Client: What surface of the target does the binder cover?

Consultant: The target is a winged helix-turn-helix transcriptional regulator from an unclassified Nakamurella, possibly one domain of it. The 64-residue minibinder lies along a largely hydrophobic helical face and reaches a neighbouring loop. All structures and outcomes here are computed predictions about the interface, not measurements.

Client: The target sequence is: MNPAEWISGDEGAVWVAYQRGSQLLERVIDQHLRESADLSHPEFEILSRLAAAPDGRLRMGALAALLVSPKTRLNYQINQLVARGLVTREPHPTDRRGLNTVITGEGTRVFLLAVPGLVQTVRAHVFGILTPGERSSLHTIMARIADNIDPGACL

The starting binder, our first lead, is: MTPEEVEARIAGRAVPDMSDEDVKRMVLDFARAYGFSPEEVQALADLSADILRELFRFLARRLQ

Backbone model:
Amino acid sequence: MNPAEWISGDEGAVWVAYQRGSQLLERVIDQHLRESADLSHPEFEILSRLAAAPDGRLRMGALAALLVSPKTRLNYQINQLVARGLVTREPHPTDRRGLNTVITGEGTRVFLLAVPGLVQTVRAHVFGILTPGERSSLHTIMARIADNIDPGACL
Amino acid sequence: MTPEEVEARIAGRAVPDMSDEDVKRMVLDFARAYGFSPEEVQALADLSADILRELFRFLARRLQ
């Protein structure tokens, strides 16, 4: 059953457009990343967060929070990246029970290789077709939704 | 330039003190040193100055 049929009027149309638009965008991003860098979109996001970290390392809990991802799915994705030599796991220096996920030099190279095509894809399919006002509205809308679900979440 | 020489020039650099031209040059030098094709280097070169600064910041932190 299509959820739009039990949500009447303009709400249903908006919901269908949101779902279809986001699904198509994800497919295009994922396809581009696979072609350019042999990465899934979630794998790229892991590398991105590690690259942004001051020393290229984050604990599982921090990654899961930043990516809004269940730890079990994240652990599987990290294992795939380890197998490719793009990240490693290291003992946390102050918590012997914890492990850091650490981006490698090869992971940094693959991340750098992937960035231009990702940027071009997002500009071509999202920001290049929106007016400045539409970009501002999209930001406000999605920020309100996120804050309602998870108040105080870091953006 | 060798990968080691490019990394030494990038490591620990303070991004706000660098011109957009210098940031771009160092990101492209890194890519060339690590074997990016001319097409891949050009794709990086076409990025905005803001994105190139973020990439340089990542490289500088990673290499420190």

In the binder's fourth helix, I51 rests against the target's V119. Is I51M predicted to improve binding?

Consultant: No, it is a large regression, and the binder can no longer be placed reliably. Flexible methionine probably fits V119 less well than compact, branched isoleucine.

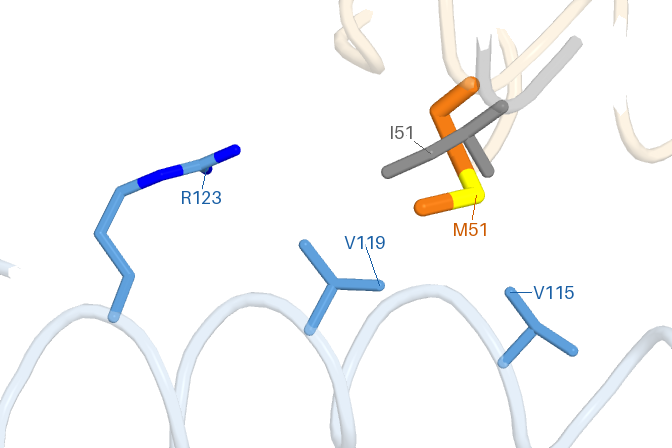
I51M near the target's V115, V119 and R123, with the old side chain gray, the new one orange and target residues blue. Throughout, dashed lines are the polar contacts of just the one model drawn; only those that persist from model to model count as bonds in the text.

Client: Binder L44, in the third helix, contacts target P116. Does L44V retain, exceed or fall short of the current lead's predicted binding?

Consultant: It falls short, with an uncertain pose. Valine is shorter and less suited to helices, so it may struggle to reach the proline ring.

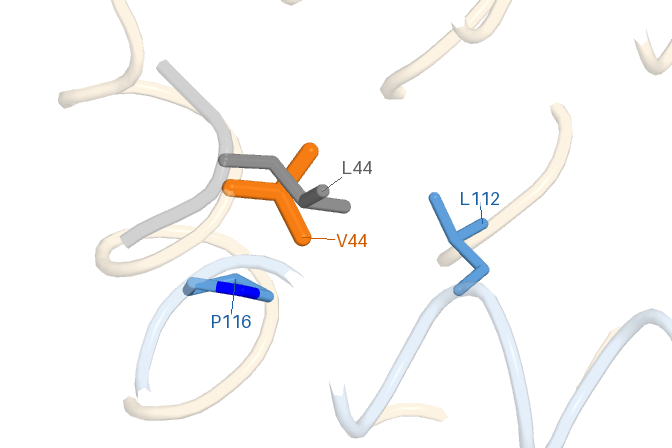
L44V beside target L112 and P116.

Client: F30, in the binder's second helix, lies against target L112. Is F30E likely to reinforce the interaction?

Consultant: No, it likely undermines it, and no dependable complex emerges. A carboxylate is presumably a poor substitute for an aromatic ring beside leucine.

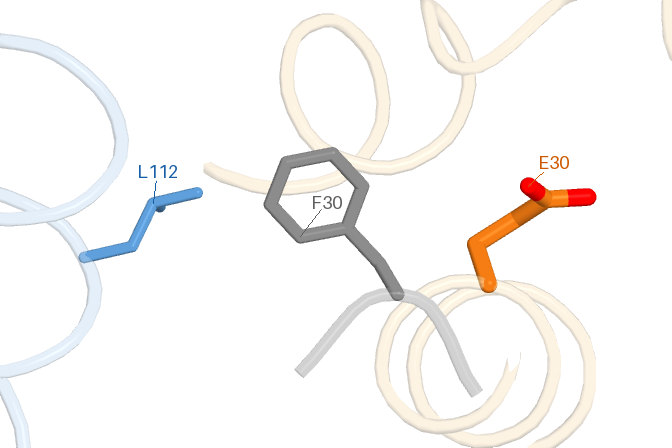
F30E with target L112.

Client: Binder A43 touches target P116, and F58 meets target A51, A52 and F111. With an edit at F30 too, does F30L/A43V/F58Y favour or disfavour predicted binding?

Consultant: It strongly disfavours it, leaving the placement unresolved. The variant removes a ring, enlarges a small contact residue and adds a hydroxyl near nonpolar groups, so no single edit can be blamed.

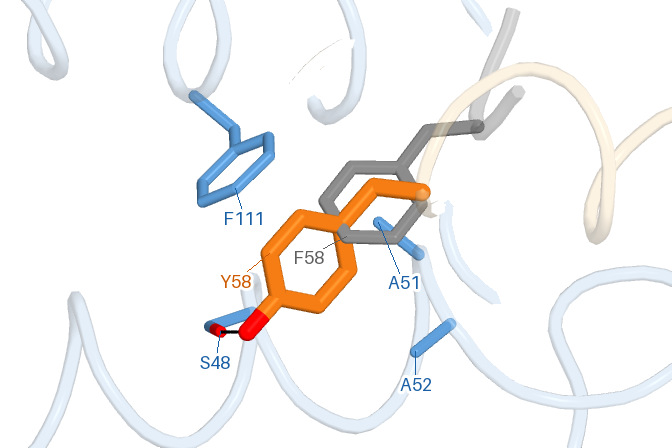
F58Y among target S48, A51, A52 and F111.

Client: In the binder's fourth helix, L55 covers target L112 and V115, while R62 grazes T104, G105 and T108. A43 is by P116. Is A43G/L55K/R62L expected to bind more tightly than the current lead?

Consultant: No, far less tightly, without a trustworthy pose. Lysine brings charge to a hydrophobic patch and glycine can loosen a helix, though neither effect is isolated.

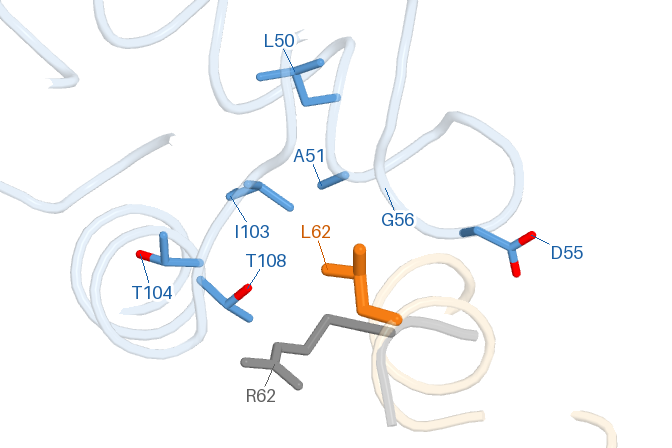
R62L near target A51, I103, T104 and T108.

Client: Returning to binder L44, against target P116, does L44P represent a predicted improvement?

Consultant: No, a severe regression, with no settled arrangement. Proline lacks the backbone NH that a helix uses and, like valine, probably cannot match leucine's reach.

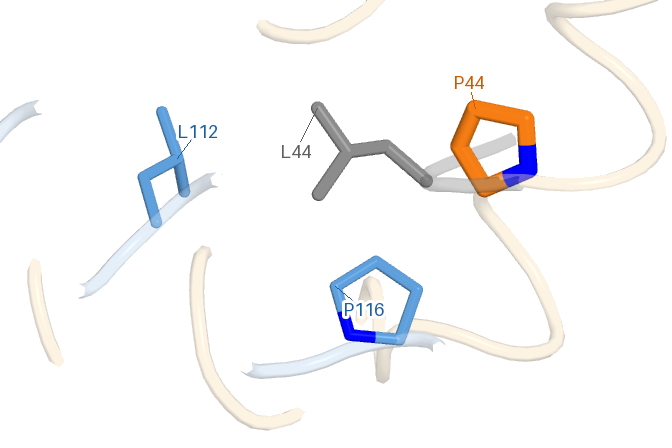
L44P, overlaid on the earlier design's pose, near target L112 and P116.

Client: The binder's loop residue F36 spans target R109, L112 and L113; A43 meets P116, and L55 meets L112 and V115. How does F36I/A43Y/L55F compare with the current lead?

Consultant: Its predicted binding falls far short, and its position is uncertain. All three replacements offer hydrophobic surface, which suggests that shape matters too, but their effects cannot be separated.

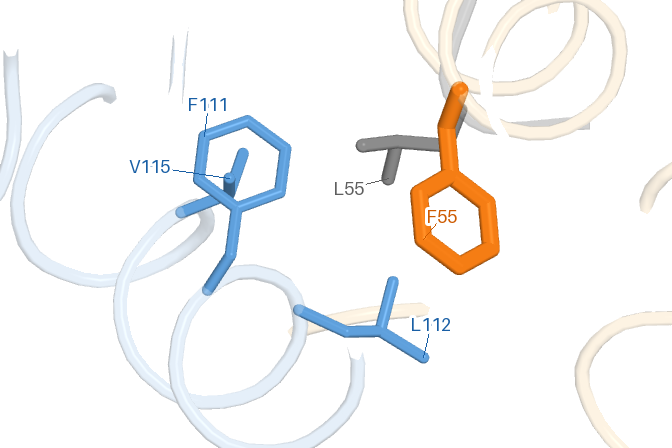
L55F, superimposed on the earlier design's pose, with target F111, L112 and V115.

Client: Y34, in the binder's second helix, leans on target R109. Is Y34H likely to reinforce the interaction?

Consultant: Yes, likely reinforced, so this becomes the current lead. Histidine only brushes R109, and binder R61 loses its hydrogen bond to the backbone of target A52. The contacts do not explain the gain.

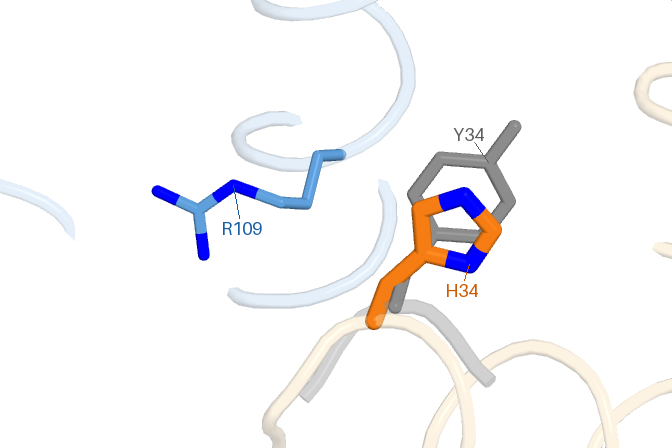
Y34H next to target R109.

Client: Does F30L alone, replacing the binder's ring against target L112, favour predicted binding?

Consultant: It disfavours it heavily, and the pose becomes unreliable. Leucine is still hydrophobic, so the broad, flat ring seems to be what matters.

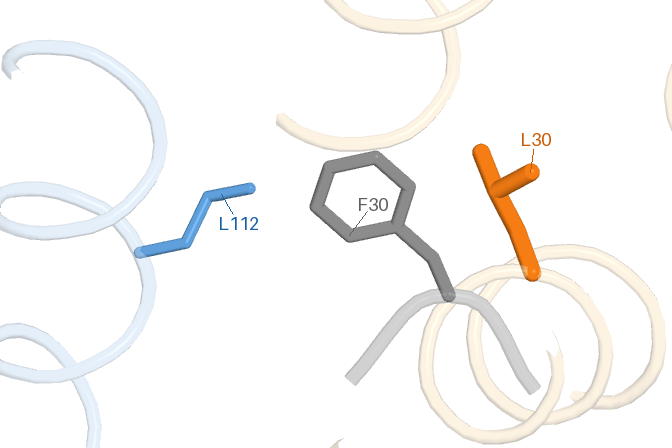
F30L with target L112.

Client: Binder A43 sits against target P116. Is A43I modelled to bind more tightly than the current lead?

Consultant: No, much less tightly, with no convincing placement. There may be little room beside P116, consistent with the earlier variants containing valine or tyrosine here.

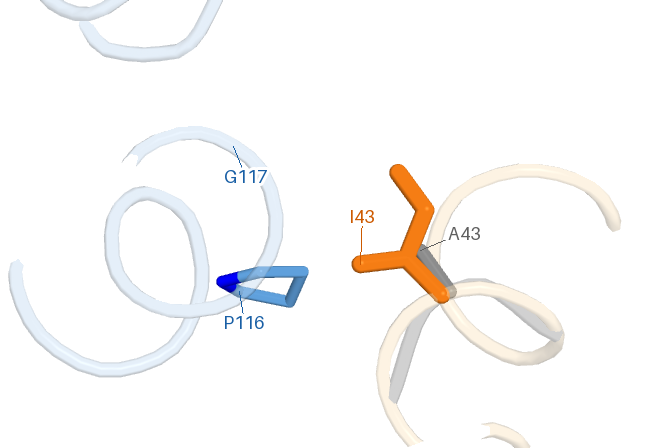
A43I, laid onto the earlier design's pose, near target P116 and G117.

Client: E40, in the binder's third helix, contacts target L113. Neither loop residue S48 nor fourth-helix F56 steadily touches the target. Is E40Q/S48D/F56L a predicted improvement?

Consultant: Yes, and all three edits join Y34H in the current lead. Q40 keeps the L113 contact without a charge, D48 forms a salt bridge with target R123, and L56 still has no steady target contact. The bridge is a plausible contributor, but no variant isolates it.

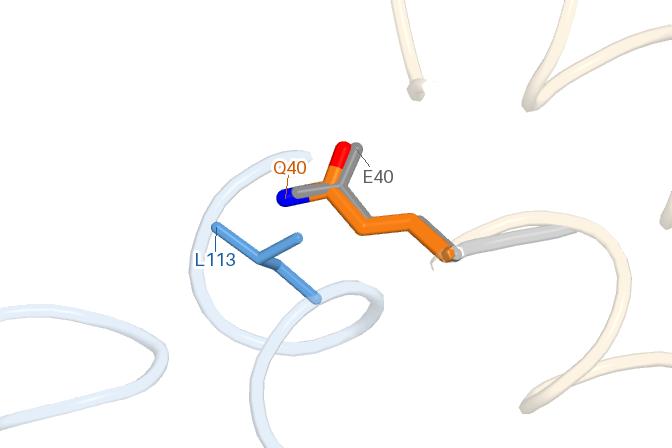
E40Q beside target L113.

Client: Binder L47, in a loop, touches target P116 and V119. L55 covers L112 and V115, and F58 now meets A51, I103, T108 and F111. Does L47I/L55E/F58M retain the current lead's predicted binding?

Consultant: It falls well short, and the complex is poorly defined. Charge at binder position 55 is again a suspect, but changed branching and a lost ring could also contribute.

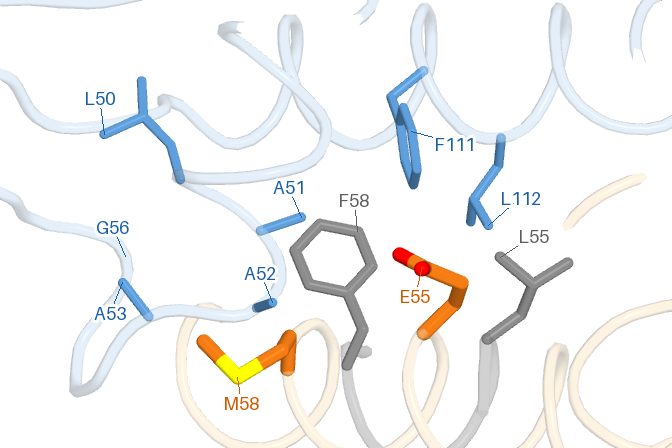
F58M and L55E near target A51, A52, F111 and L112.

Client: Binder F36 spans target R109, L112 and L113, and L59 skims T108. R61, also in the fourth helix, now hydrogen-bonds to the A51 backbone and rests on P54. Is F36M/L59F/R61Q likely to reinforce the interaction?

Consultant: No, it likely undermines it badly. M36 keeps both leucines but loses R109, and Q61 loses the hydrogen bond, only grazing A52, P54 and D55. Yet F59 settles against T108 and L112, binder L55 gains F111, and R62 hydrogen-bonds to T108. The losses apparently outweigh these additions, though no one edit is singled out.

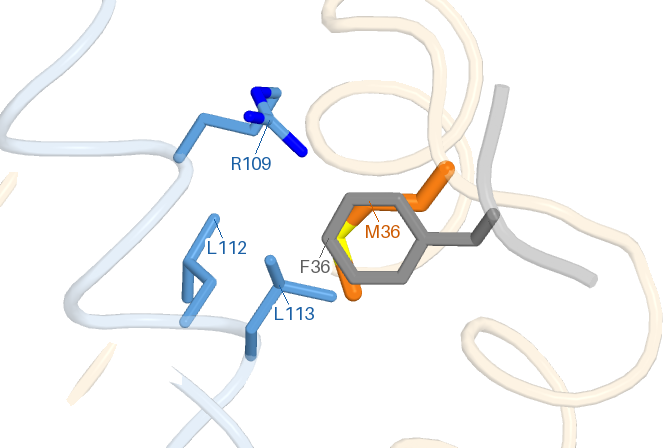
F36M with target R109, L112 and L113.

Client: In the current lead, R62 lies against target I103 and hydrogen-bonds to its backbone. Does R62W favour or disfavour predicted binding?

Consultant: It disfavours it. Tryptophan lies across T104, G105 and T108, but the hydrogen bond goes, and binder F58 loses target F111. Extra bulk seems not to replace arginine's flexible, polar reach.

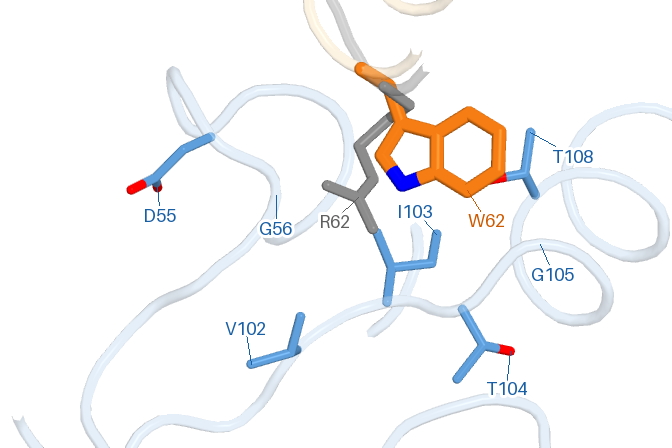
R62W near target I103, T104, G105 and T108.

Client: Binder Q40 touches target L113. Is Q40F expected to bind more tightly than the current lead?

Consultant: No, far less tightly, and the pose is in doubt. Despite the neighbouring leucine, this position may need a slender side chain with a polar tip, as both glutamate and glutamine provide.

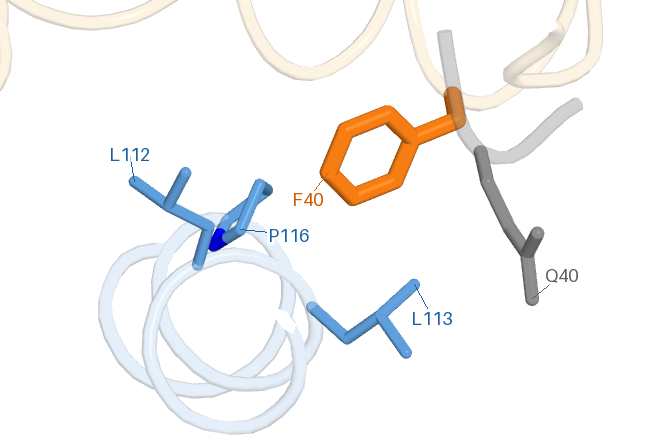
Q40F by target L112, L113 and P116.

Client: Binder L55 covers target L112 and V115. Does L55A improve predicted binding?

Consultant: No, it is a major regression, with no reliable binding arrangement. Alanine probably leaves a gap, so this position matters even when no charge is introduced.

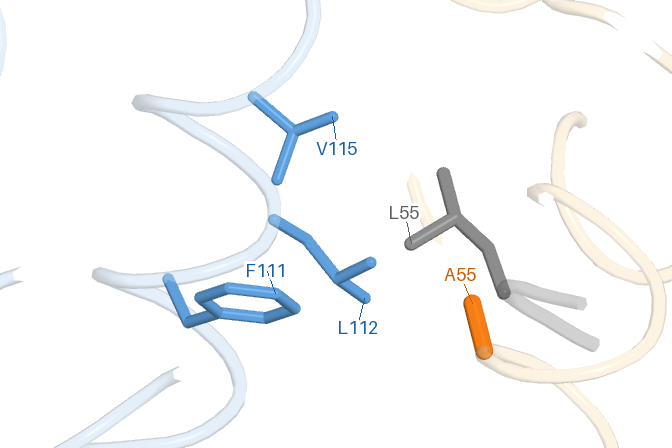
L55A facing target F111, L112 and V115.

Client: With binder F30 against target L112, does F30Y retain, exceed or fall short of the current lead's predicted binding?

Consultant: It exceeds it and becomes the current lead. Tyrosine keeps the L112 contact and the ring that glutamate and leucine lack. No hydrogen bond to the target appears, so its advantage over phenylalanine is unexplained.

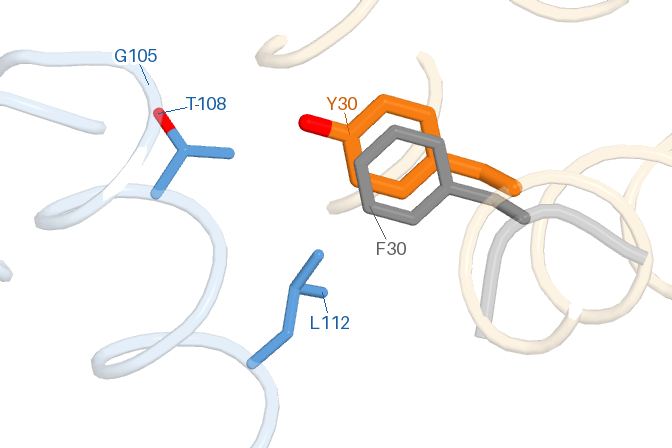
F30Y near target G105, T108 and L112.

Client: Binder L55 now rests on target L112. Is L55P likely to reinforce the interaction?

Consultant: No, it likely undermines it severely. Proline touches F111 and L112, while binder F58 gains target G56 and L59 gains T108. These additions do not account for the drop; proline probably strains the fourth helix and fills the space less well than leucine.

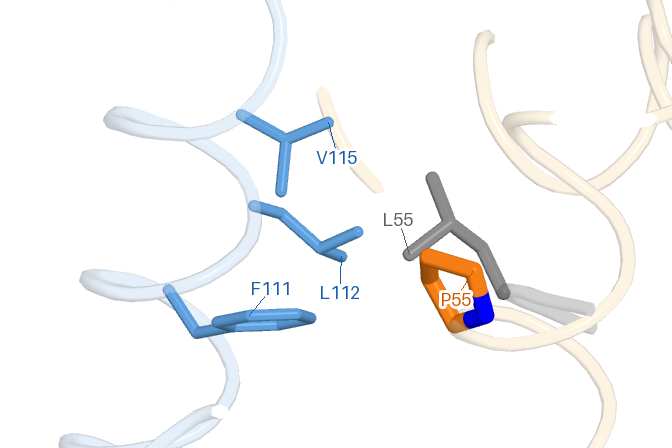
L55P with target F111, L112 and V115.

Client: Binder K24, in the second helix, has no steady target contact. R61 rests on target P54 and hydrogen-bonds to the backbones of A51 and P54. R62 touches T104 and T108, hydrogen-bonding to the latter. Does K24E/R61E/R62E favour predicted binding?

Consultant: It strongly disfavours it, and the binder's placement is unclear. Glutamate cannot donate hydrogen bonds as arginine does, and target D55 may repel it. Three charge reversals could also disturb the binder itself.

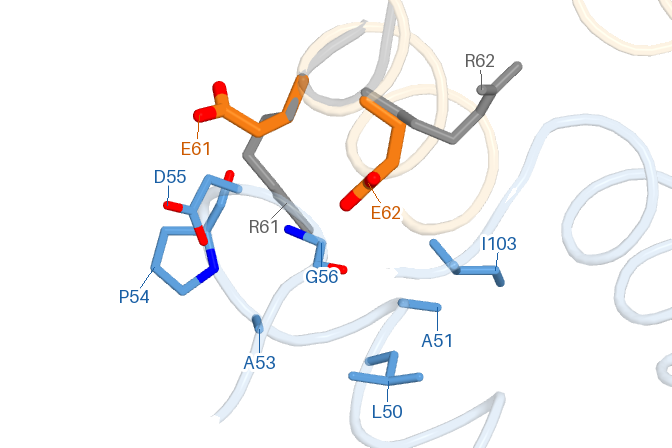
R61E and R62E, overlaid on the earlier design's pose, near target A51, P54, D55 and I103.

Client: Which design is best overall?

Consultant: The one carrying F30Y/Y34H/E40Q/S48D/F56L. It is predicted to bind far better than the start, with a confidently modelled interface. Its sequence is: MTPEEVEARIAGRAVPDMSDEDVKRMVLDYARAHGFSPEQVQALADLDADILRELLRFLARRLQ

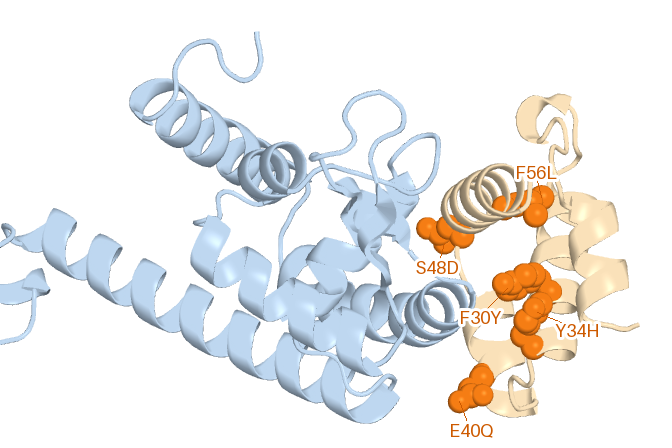
The final complex, with the target pale blue, the binder pale orange and side chains differing from the start as orange spheres.

Client: What does this target want from a binder?

Consultant: The predictions favour closely fitted hydrophobic side chains along its helix. Around target L112, that means an aromatic ring at binder position 30, preferably tyrosine, and leucine at 55, supported by F36 and L59. Around P116 and V119, they favour a small A43, leucine at 44 and isoleucine at 51, with L47 alongside. Binder F58 covers target A51, I103, T108 and F111. F36, L47, F58 and L59 change only in combinations, so their individual requirements are less certain.

At the edges, the favoured design is polar: histidine at 34, glutamine at 40, D48 paired with target R123, and arginines at 61 and 62 donating hydrogen bonds to the target's loop backbone and T108. The predictions argue against charge on the hydrophobic face, proline in the contacting helices, bulk at 40 or 43, shorter side chains at 44 or 55, and giving up those arginines. Even conservative hydrophobic swaps can sharply reduce predicted binding.